Mutating an antibody Fv against the repressor AseR

The starting design is an antibody Fv that sits across helices, strands and loops of its target, the HTH-type transcriptional repressor AseR. Structures and binding changes alike are computed, not measured, and reflect each variant's predicted interface.

Target sequence: MQPVTFFKALSDPTRLKLIIEISAHDCICVCDLIEKLEQPQPTISRHLSHLRKAGLVTSERKGTWMWYAIAPDLPQWCAETISHIELKDV

Starting design: VH: QVQLQESGPGLVKPSETLSLTCTVSGFSSTIINLHWVRQAPGKGLEWLGVIYLSGRTDYNTPFTSRLTISVDTSKNQFSLKLSSVTAADTAVYYCARAVFSAFDHWGQGTLVTVSS VL: EIVLTQSPDFQSVTPKEKVTITCRASQSVEFMLHWYQQKPDQSPKLLIKHADELLSGIPSRFSGSGSGTDFTLTINSLEAEDAATYYCQQGLKLPYTFGQGTKLEIK

Backbone model:
């Protein structure tokens, strides 16, 4: 992953909150992300699509909801960068 | 091609702390979430806990007071410590990676025997 | 905690026969049910994820089905190398739990 792509994907407060929350789970459904971030589903879905297209998260549709996880092929430097971000700083 | 390798003492005395290390290697991937699973001889699999990319941990209920899972990113190593062990803690211990809750990579396992 | 109950506990099977193993969950796990094969002195090997998704490199004689509480692993035309213990695992809710296992032997 090119660094510009990675940092552009995280240059948004909502996407930072999303990546922090997703990084604290094996996988999480969009229903839980909506509840935790307290934002409308269209807003959450748009930002998740941005993170997925940039390669930071992966998704699977299972039943009614999409499920999200940190991309398993994420480079180590990307994973380490995410691990240093705390919710209190967003 | 991610590889996981458990290491640690094979024999631990009752009431002491079991301490294991999982070393992660591979050229193109990192371990985002690392789980520990154990299997007593001749028995089934038991999930112990997980450490997430964020550093948050979740432990199986019976182990919440005795189990610590941690990571040392400078050594690319994960650790398991289980305090106050008894013979019931004798098992093969595995570290494993999950993607969407399915364990697609496992270490080879290491047998730990708790005996006087 | 979600309890997974496999059936049967043990089965002795003639080669080329069809084998069916069931896994029942104490509450719905939706599609988050996975199947593993474990041979003696080896680590578990993921065969099927999310009820019915066969992993790359796993022979097509293996298949999975089910959702919610009732799941099935099927081996069409058993091979000698399939002698192993098979486990189901739910991944919907922590703690993740495993079935008690089903041991298959070849006659």
């Amino acid at each position: 992953m090119q660094p510009v792509t990675f940092f552009k994907a995280l240059s948004d407060p909502t996407r930072l909150k999303l990546i922090i929350e997703i990084s604290a789970h094996d996988c999480i459904c969009v229903c839980d992300l909506i509840e935790k971030l307290e934002q409308p589903q269209p807003t959450i879905s748009r930002h998740l699509s941005h993170l997925r297209k940039a390669g930071l998260v992966t998704s699977e549709r299972k039943g009614t909801w999409m499920w999200y996880a940190i991309a398993p092929d994420l480079p180590q430097w990307c994973a380490e960068t995410i691990s240093h971000i705390e919710l209190k700083d967003v | 091609q991610v590889q996981l390798q458990e290491s640690g003492p094979g024999l631990v005395k009752p009431s002491e702390t079991l301490s294991l290390t999982c070393t992660v290697s591979g050229f193109s991937s990192t371990i985002i979430n690392l789980h520990w699973v154990r299997q007593a001889p001749g028995k089934g699999l038991e999930w112990l806990g997980v450490i997430y990319l964020s550093g948050r941990t979740d432990y199986n209920t019976p182990f919440t007071s005795r189990l610590t899972i941690s990571v040392d990113t400078s050594k690319n190593q994960f650790s398991l410590k289980l305090s106050s062990v008894t013979a019931a803690d004798t098992a093969v211990y595995y570290c494993a990676r999950a993607v969407f809750s399915a364990f697609d990579h496992w270490g080879q396992g290491t047998l730990v025997t708790v005996s006087s | 905690e979600i309890v997974l109950t496999q059936s049967p506990d043990f089965q002795s099977v003639t080669p080329k026969e069809k084998v069916t193993i069931t896994c029942r969950a104490s509450q719905s796990v939706e599609f988050m049910l996975h199947w593993y094969q474990q041979k003696p002195d080896q680590s578990p090997k993921l065969l099927i994820k999310h009820a019915d998704e066969l992993l790359s490199g796993i022979p097509s004689r293996f298949s999975g089905s089910g959702s919610g509480t009732d799941f099935t692993l099927t081996i069409n035309s058993l091979e000698a190398e399939d002698a192993a213990t098979y486990y189901c695992q739910q991944g919907l809710k922590l703690p993740y739990t495993f079935g008690q296992g089903t041991k298959l032997e070849i006659k």

Numbering is sequential along each chain. Binder residues carry a VH or VL label, and unlabelled residues belong to the target.

In CDR-H3, VH Phe100 lies against Cys27 and a strand surface formed by Thr58, Ser59, Glu60, Trp67, Tyr68 and Ala69. CDR-H2 covers the stretch from Ser23 to Asp26, and Asp26 takes hydrogen bonds from VH Asn33, VH His35 and VL Tyr96. The VL loops also meet Glu60, Lys62 and Trp67. Each variant is compared with its parent, the best design up to that point.

According to the structural model, combining VH Asn33Pro, VH Phe100Met and VL Phe31Glu leaves binding about the same. The proline trades a hydrogen bond to Asp26 for packing, and the VH His35 bond to that residue also goes. Methionine covers the phenylalanine's patch except for Glu60, while the glutamate only grazes Lys62 and Gly63. New backbone hydrogen bonds from CDR-H1 to Leu74 and Gln76 may offset the losses. The starting design remains the parent.

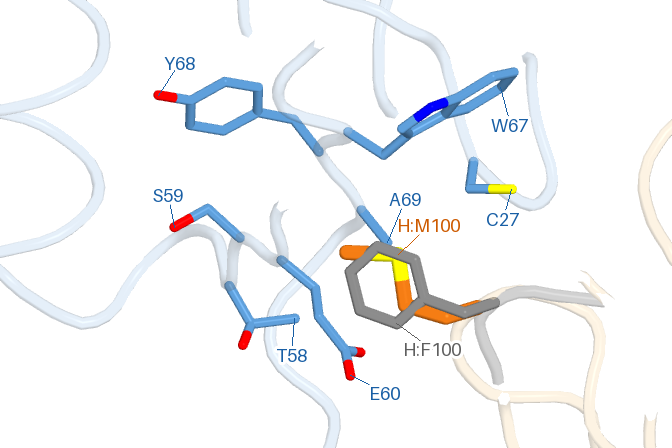
VH Phe100Met beside target Cys27, Thr58 to Glu60 and Trp67 to Ala69, with the old side chain gray, the new one orange and the target blue. Dashes in these pictures mark polar contacts in a single prediction; some don't hold up in repeat predictions, and the text doesn't count them.

With VH Ser28Thr, VH Arg97Glu and VL Phe31Leu, the binder is predicted to be on par with the parent. The VH mutations remove faint contacts with Asp73 and Pro72, and the CDR-L1 leucine rests on Lys62 where phenylalanine brushed Gly63. These contacts seem peripheral, since even a charge reversal is tolerated in this combination. Nothing is carried forward.

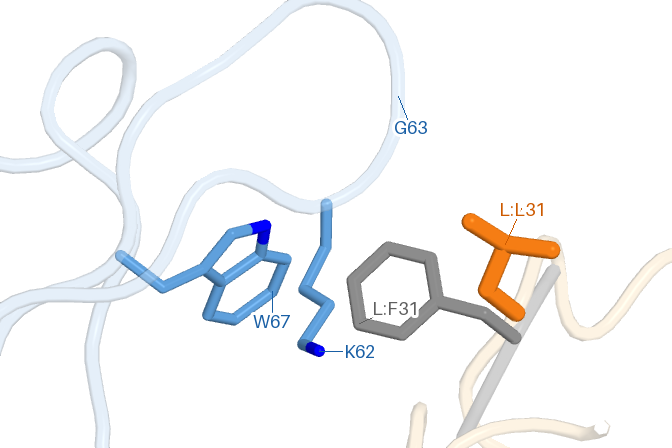
VL Phe31Leu with target Lys62, Gly63 and Trp67.

The next change is VL Glu30Phe, and the computed verdict is destabilizing for binding. This CDR-L1 glutamate only skims Trp67, and the phenylalanine finds no lasting contact. Exposing a hydrophobic ring without a partner may be unfavorable, but the contacts do not explain the decline. The glutamate stays.

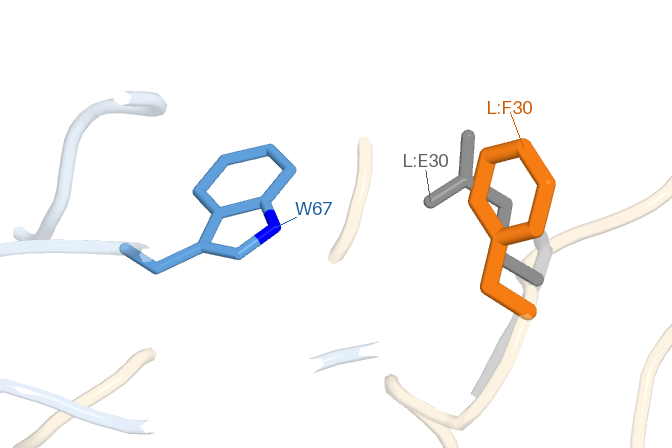
VL Glu30Phe with target Trp67.

Following VH Leu53Val, VH Arg56Lys and VH Ser101Ala, predicted affinity increases over the parent. In CDR-H2, valine keeps the leucine's packing against Ile70 and Ala79 but gives up Ser23, Ile82 and Ser83. Lysine loses the arginine's hydrogen bond to the Ala24 backbone, and the CDR-H3 alanine lightly touches Asp26 and Cys27.

Elsewhere, VH Ser54 gains a hydrogen bond to the Ser23 backbone and framework residue VH Thr73 gains one to Glu80. The smaller side chains may let the loop settle differently, though no single mutation can be credited. This variant becomes the parent.

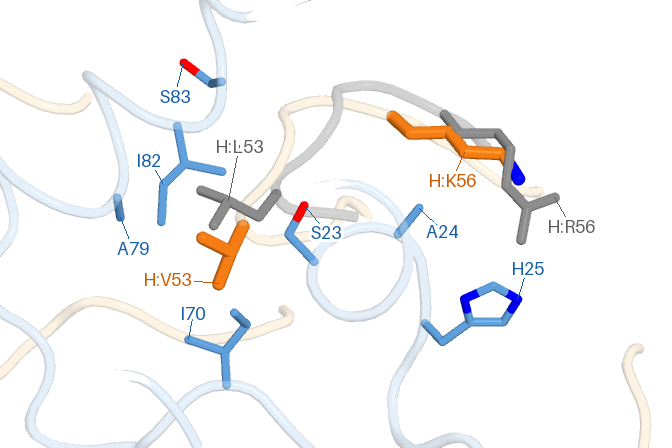
VH Leu53Val and VH Arg56Lys with target Ser23, Ala24, Ile70, Ala79, Ile82 and Ser83.

As far as predicted binding goes, VH His35Asn with VH Gly55Tyr is neutral. The CDR-H2 tyrosine hydrogen-bonds to Glu80 and leans on Ser83, which glycine hardly reached. Meanwhile, Asp26 loses its bonds to VH His35 and VL Tyr96 and picks up one from the VH Ala101 backbone. Gains and losses plausibly cancel, and the parent stands.

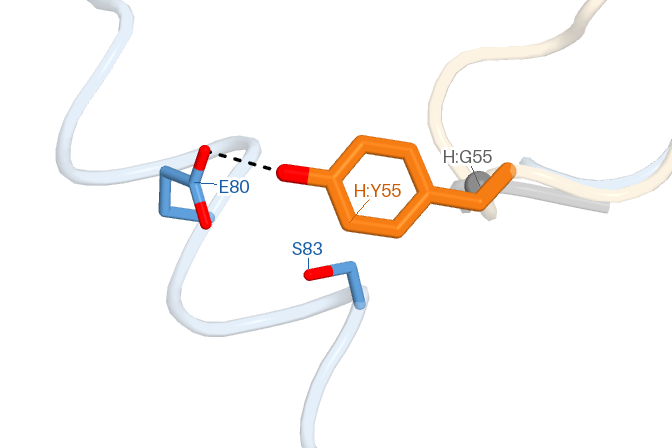
VH Gly55Tyr with target Glu80 and Ser83.

In the model, VH Lys56Phe with VH Phe100Ser greatly decreases binding. The new CDR-H2 ring lies against Ala24, but the CDR-H3 serine only grazes Asp26, Cys27 and Glu60, and a salt bridge from VL Lys49 to Glu60 disappears. The likeliest cause is that a small polar side chain leaves the broad strand surface uncovered. Both mutations are dropped.

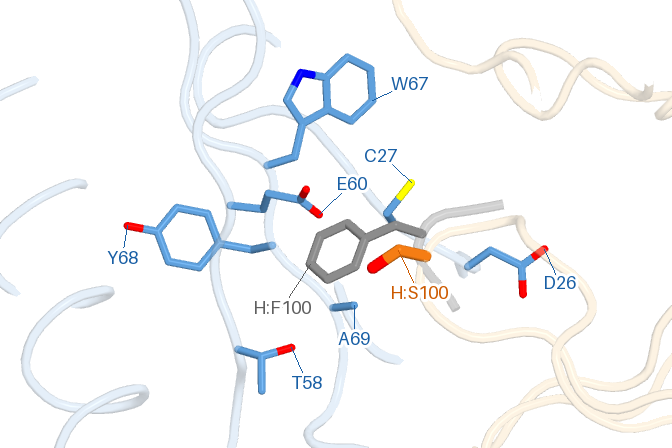
VH Phe100Ser with target Asp26, Cys27, Thr58, Glu60 and Trp67 to Ala69.

A variant carrying VH Ile31Leu, VH Asn33Pro and VH Tyr52Gly is expected to bind far more loosely than the parent. Leucine loses the isoleucine's packing on Gln76 and Ala79, proline cannot donate the asparagine's hydrogen bonds to His25 and Asp26, and glycine strips away the ring that covered Ala24 to Asp26. The proline was tolerated in an earlier combination, which casts more suspicion on the other two without separating them. The parent is kept.

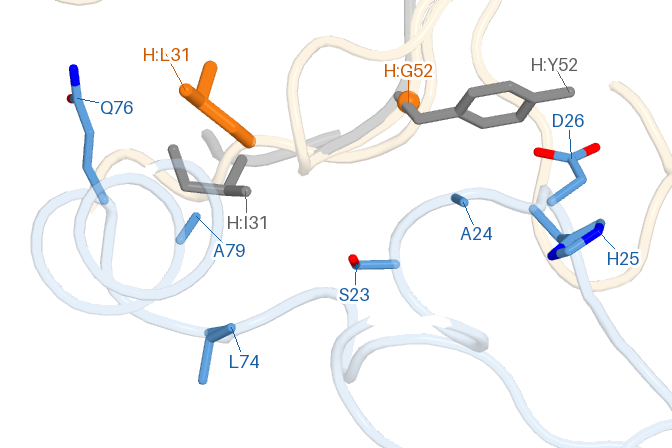
VH Ile31Leu and VH Tyr52Gly with target Ser23 to Asp26, Leu74, Gln76 and Ala79.

For VH Asp104Glu alone, the predicted verdict is stabilizing for binding. Neither acid makes a steady target contact from this CDR-H3 position, so the effect appears indirect. In CDR-H1, VH Thr30 gains hydrogen bonds to the backbones of Leu74 and Gln76 and packs against Gln76, while VH Asn33 loses its bond to Asp26. The longer side chain may shift how the loops sit. The mutation joins the parent.

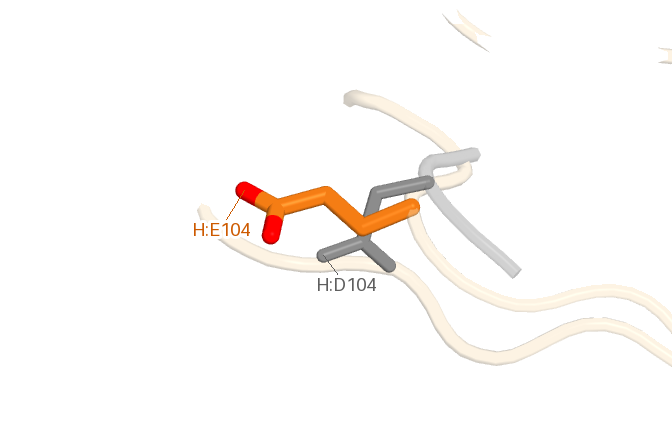
VH Asp104Glu, with no target residue near enough to be drawn.

After VH Arg97Ser, VL Phe31Ile and VL Tyr96Leu, modelled affinity falls sharply. Serine loses a faint touch on Pro72, and isoleucine meets Lys62 where phenylalanine met Gly63. In CDR-L3, leucine has no hydroxyl and loses both the hydrogen bond and the packing with Asp26. Since other substitutions at the first two positions were tolerated, this loss is the leading suspect, although CDR-H1 also sheds bonds to Leu74 and Gln76. The variant is set aside.

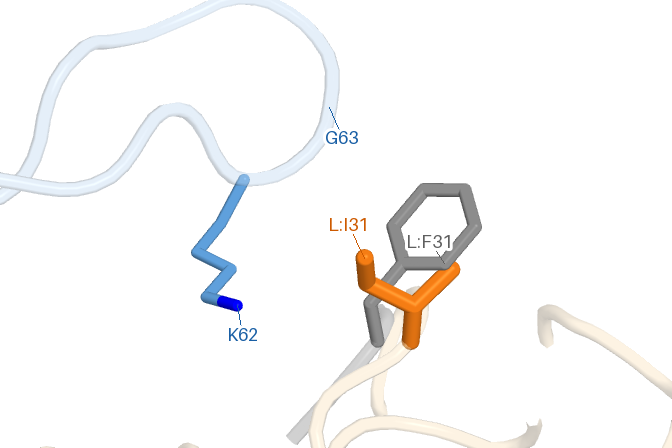
VL Phe31Ile with target Lys62 and Gly63.

For binding the target, the combination of VH Tyr52Trp, VH Phe100Asn and VL Glu30Ile is predicted to be strongly detrimental. Tryptophan preserves the tyrosine's packing and adds a hydrogen bond to the Ala24 backbone, while isoleucine has no stable partner. Asparagine replaces all the phenylalanine's packing with a hydrogen bond to Glu60. As with serine, a polar side chain seems a poor substitute on this surface, though the other mutations may contribute. None is retained.

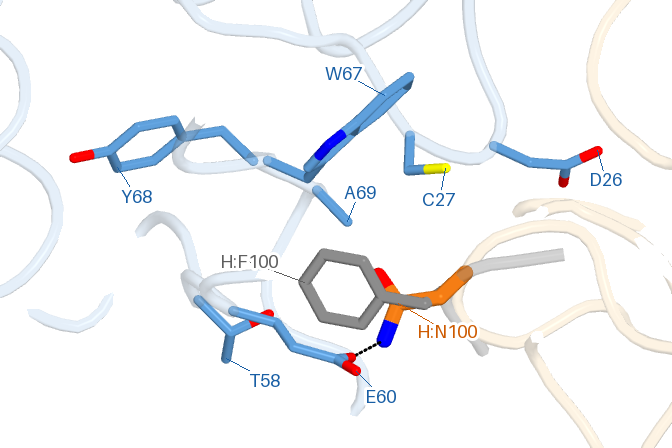
VH Phe100Asn with target Cys27, Thr58, Glu60 and Trp67 to Ala69.

The structural model indicates that VH Val53Trp, VL Glu30His and VL Tyr96Asn together decrease binding. Tryptophan extends the valine's packing to Ile82 but loses the backbone hydrogen bond to Ser23 present in the current parent. Histidine settles against Trp67, and the short asparagine loses hold of Asp26. The added packing apparently fails to repay the lost hydrogen bonds, which include CDR-H1 bonds to Gln76. The parent is unchanged.

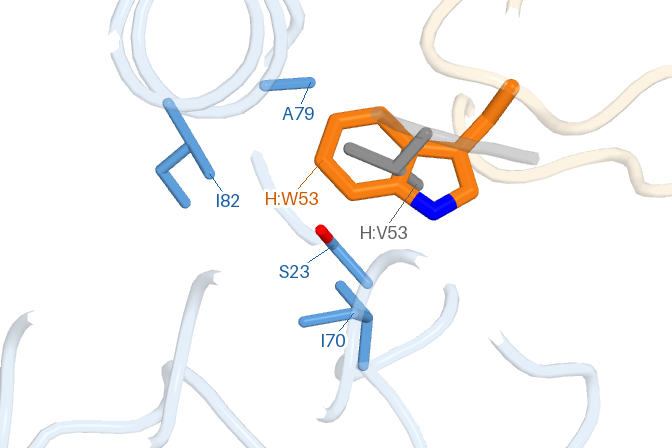
VH Val53Trp with target Ser23, Ile70, Ala79 and Ile82.

With VH Phe100Met on its own, binding is expected to match the parent's. Methionine again covers the whole patch apart from Glu60, and the VL Lys49 salt bridge to Glu60 is lost at no evident cost. This suggests that the site needs hydrophobic bulk more than an aromatic ring. Phenylalanine stays in the parent.

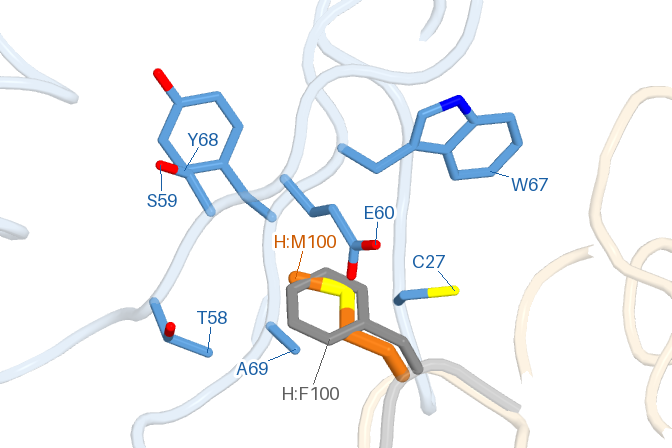
VH Phe100Met with target Cys27, Thr58 to Glu60 and Trp67 to Ala69.

The mutation VH Tyr52Leu receives a computed verdict of neutral for binding. Leucine lies against Ala24, His25 and Asp26 just as tyrosine does. The ring and hydroxyl therefore seem dispensable, provided that a side chain still covers this stretch. The parent keeps its tyrosine.

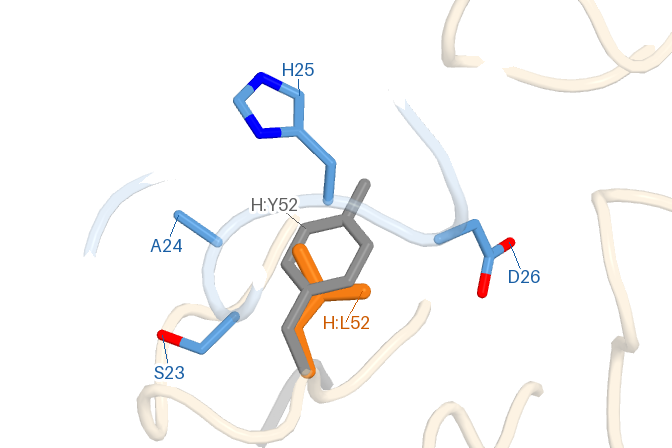
VH Tyr52Leu with target Ser23, Ala24, His25 and Asp26.

Following VH Ser28Pro and VL Tyr96Lys, predicted affinity rises above the parent's. Proline keeps the serine's packing on Asp73 and adds a backbone hydrogen bond with Gln76. VH Ser29 and VH Thr30 form new bonds to Gln76, while the threonine releases the target backbone. Lysine turns the tyrosine's hydrogen bond with Asp26 into a salt bridge. A stiffer CDR-H1 and a complementary charge could each help, but their shares are unknown. Both pass into the new parent.

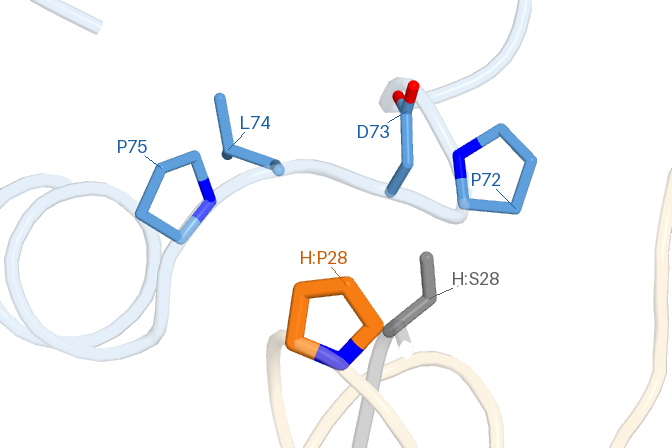
VH Ser28Pro with target Pro72, Asp73, Leu74 and Pro75.

Where modelled binding is concerned, VH Thr30Ser is neutral. Serine bonds to the backbones of Leu74 and Gln76 in place of the threonine's bonds to Gln76. VH Pro28 and VH Ser29 lose their bonds to that residue as VH Ile31 gains one. With the hydroxyl preserved, the loop seems able to form a comparable network. Threonine is retained.

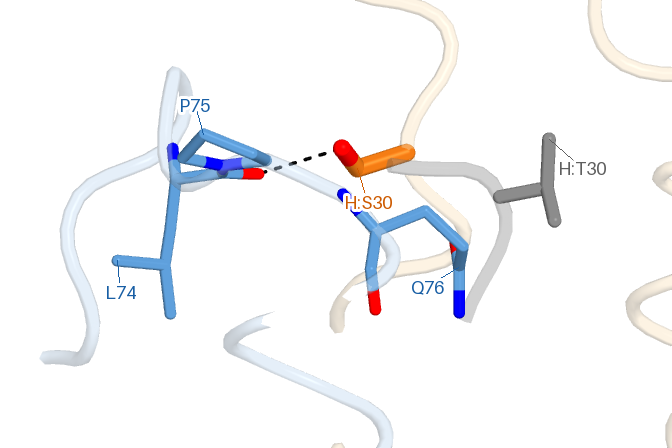
VH Thr30Ser with target Leu74, Pro75 and Gln76.

According to the model, VL Phe31Met leaves binding essentially unaffected. In this parent the phenylalanine rests on Lys62 and Trp67, whereas methionine merely brushes Gly63. That packing apparently contributes little, in keeping with the neutral variants that placed glutamate or leucine here. The mutation is not adopted.

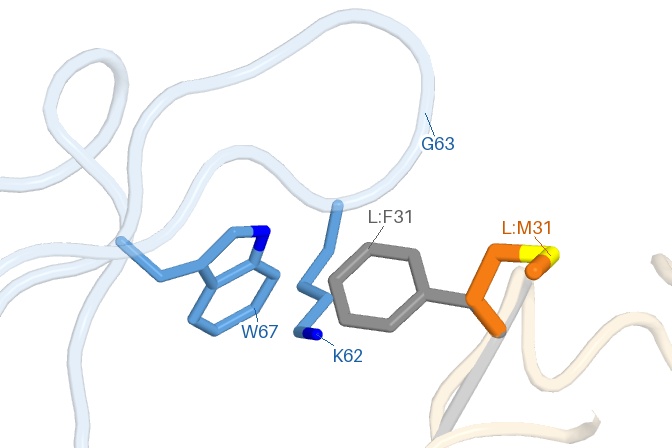
VL Phe31Met with target Lys62, Gly63 and Trp67.

With VH Pro28Gly, VH Thr30Asp and VL Leu92Ile, binding is predicted to be far looser than the parent's. Glycine gives up the contacts with Asp73 and Gln76. Aspartate sits against Pro75 and Gln76 without the threonine's hydrogen bonds, and VH Ser29 loses its bond too. The CDR-L3 isoleucine keeps the packing on Trp67, so a more flexible CDR-H1 that has lost a hydroxyl donor is the more plausible cause. The parent stands.

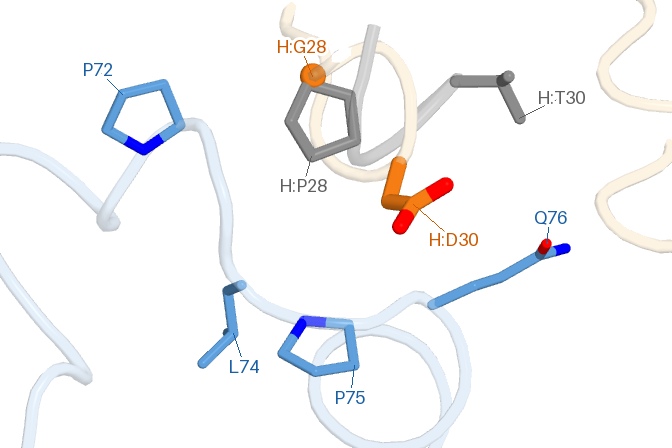
VH Thr30Asp and VH Pro28Gly with target Pro72, Leu74, Pro75 and Gln76, the old binder laid onto the new pose.

The best design overall carries VH Ser28Pro, VH Leu53Val, VH Arg56Lys, VH Ser101Ala, VH Asp104Glu and VL Tyr96Lys. It is predicted to bind far better than the starting design, and its interface is modelled with confidence.

Final design: VH: QVQLQESGPGLVKPSETLSLTCTVSGFPSTIINLHWVRQAPGKGLEWLGVIYVSGKTDYNTPFTSRLTISVDTSKNQFSLKLSSVTAADTAVYYCARAVFAAFEHWGQGTLVTVSS VL: EIVLTQSPDFQSVTPKEKVTITCRASQSVEFMLHWYQQKPDQSPKLLIKHADELLSGIPSRFSGSGSGTDFTLTINSLEAEDAATYYCQQGLKLPKTFGQGTKLEIK

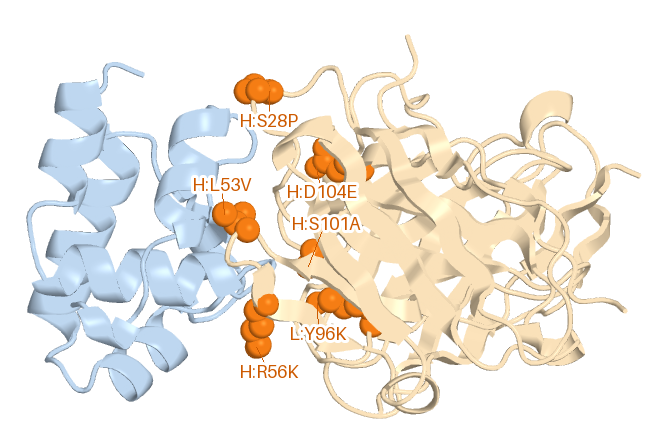
The final complex, with the target pale blue, the binder pale orange and side chains that differ from the start as orange spheres.

Against AseR, the predictions favor a large hydrophobic side chain at VH position 100, either phenylalanine or methionine, to cover Cys27 and the neighboring strands. Along Ser23 to Asp26, they favor tyrosine or leucine at VH position 52, with VH Val53 reaching Ile70 and Ala79 and VH Ser54 bonding to the target backbone. Asp26 appears best served by a donor long enough to reach it from VL position 96, with a lysine salt bridge in the best design. Around Gln76, the favored CDR-H1 has proline at VH position 28 and threonine or serine at VH position 30. Glutamate is preferred to aspartate at VH position 104 despite making no direct contact, while VL position 31 is comparatively permissive.

The predictions disfavor phenylalanine in place of VL Glu30. On the less certain evidence of combined mutations, they also argue against small polar residues at VH position 100, glycine at VH positions 28 and 52, aspartate at VH position 30, and leucine or asparagine at VL position 96.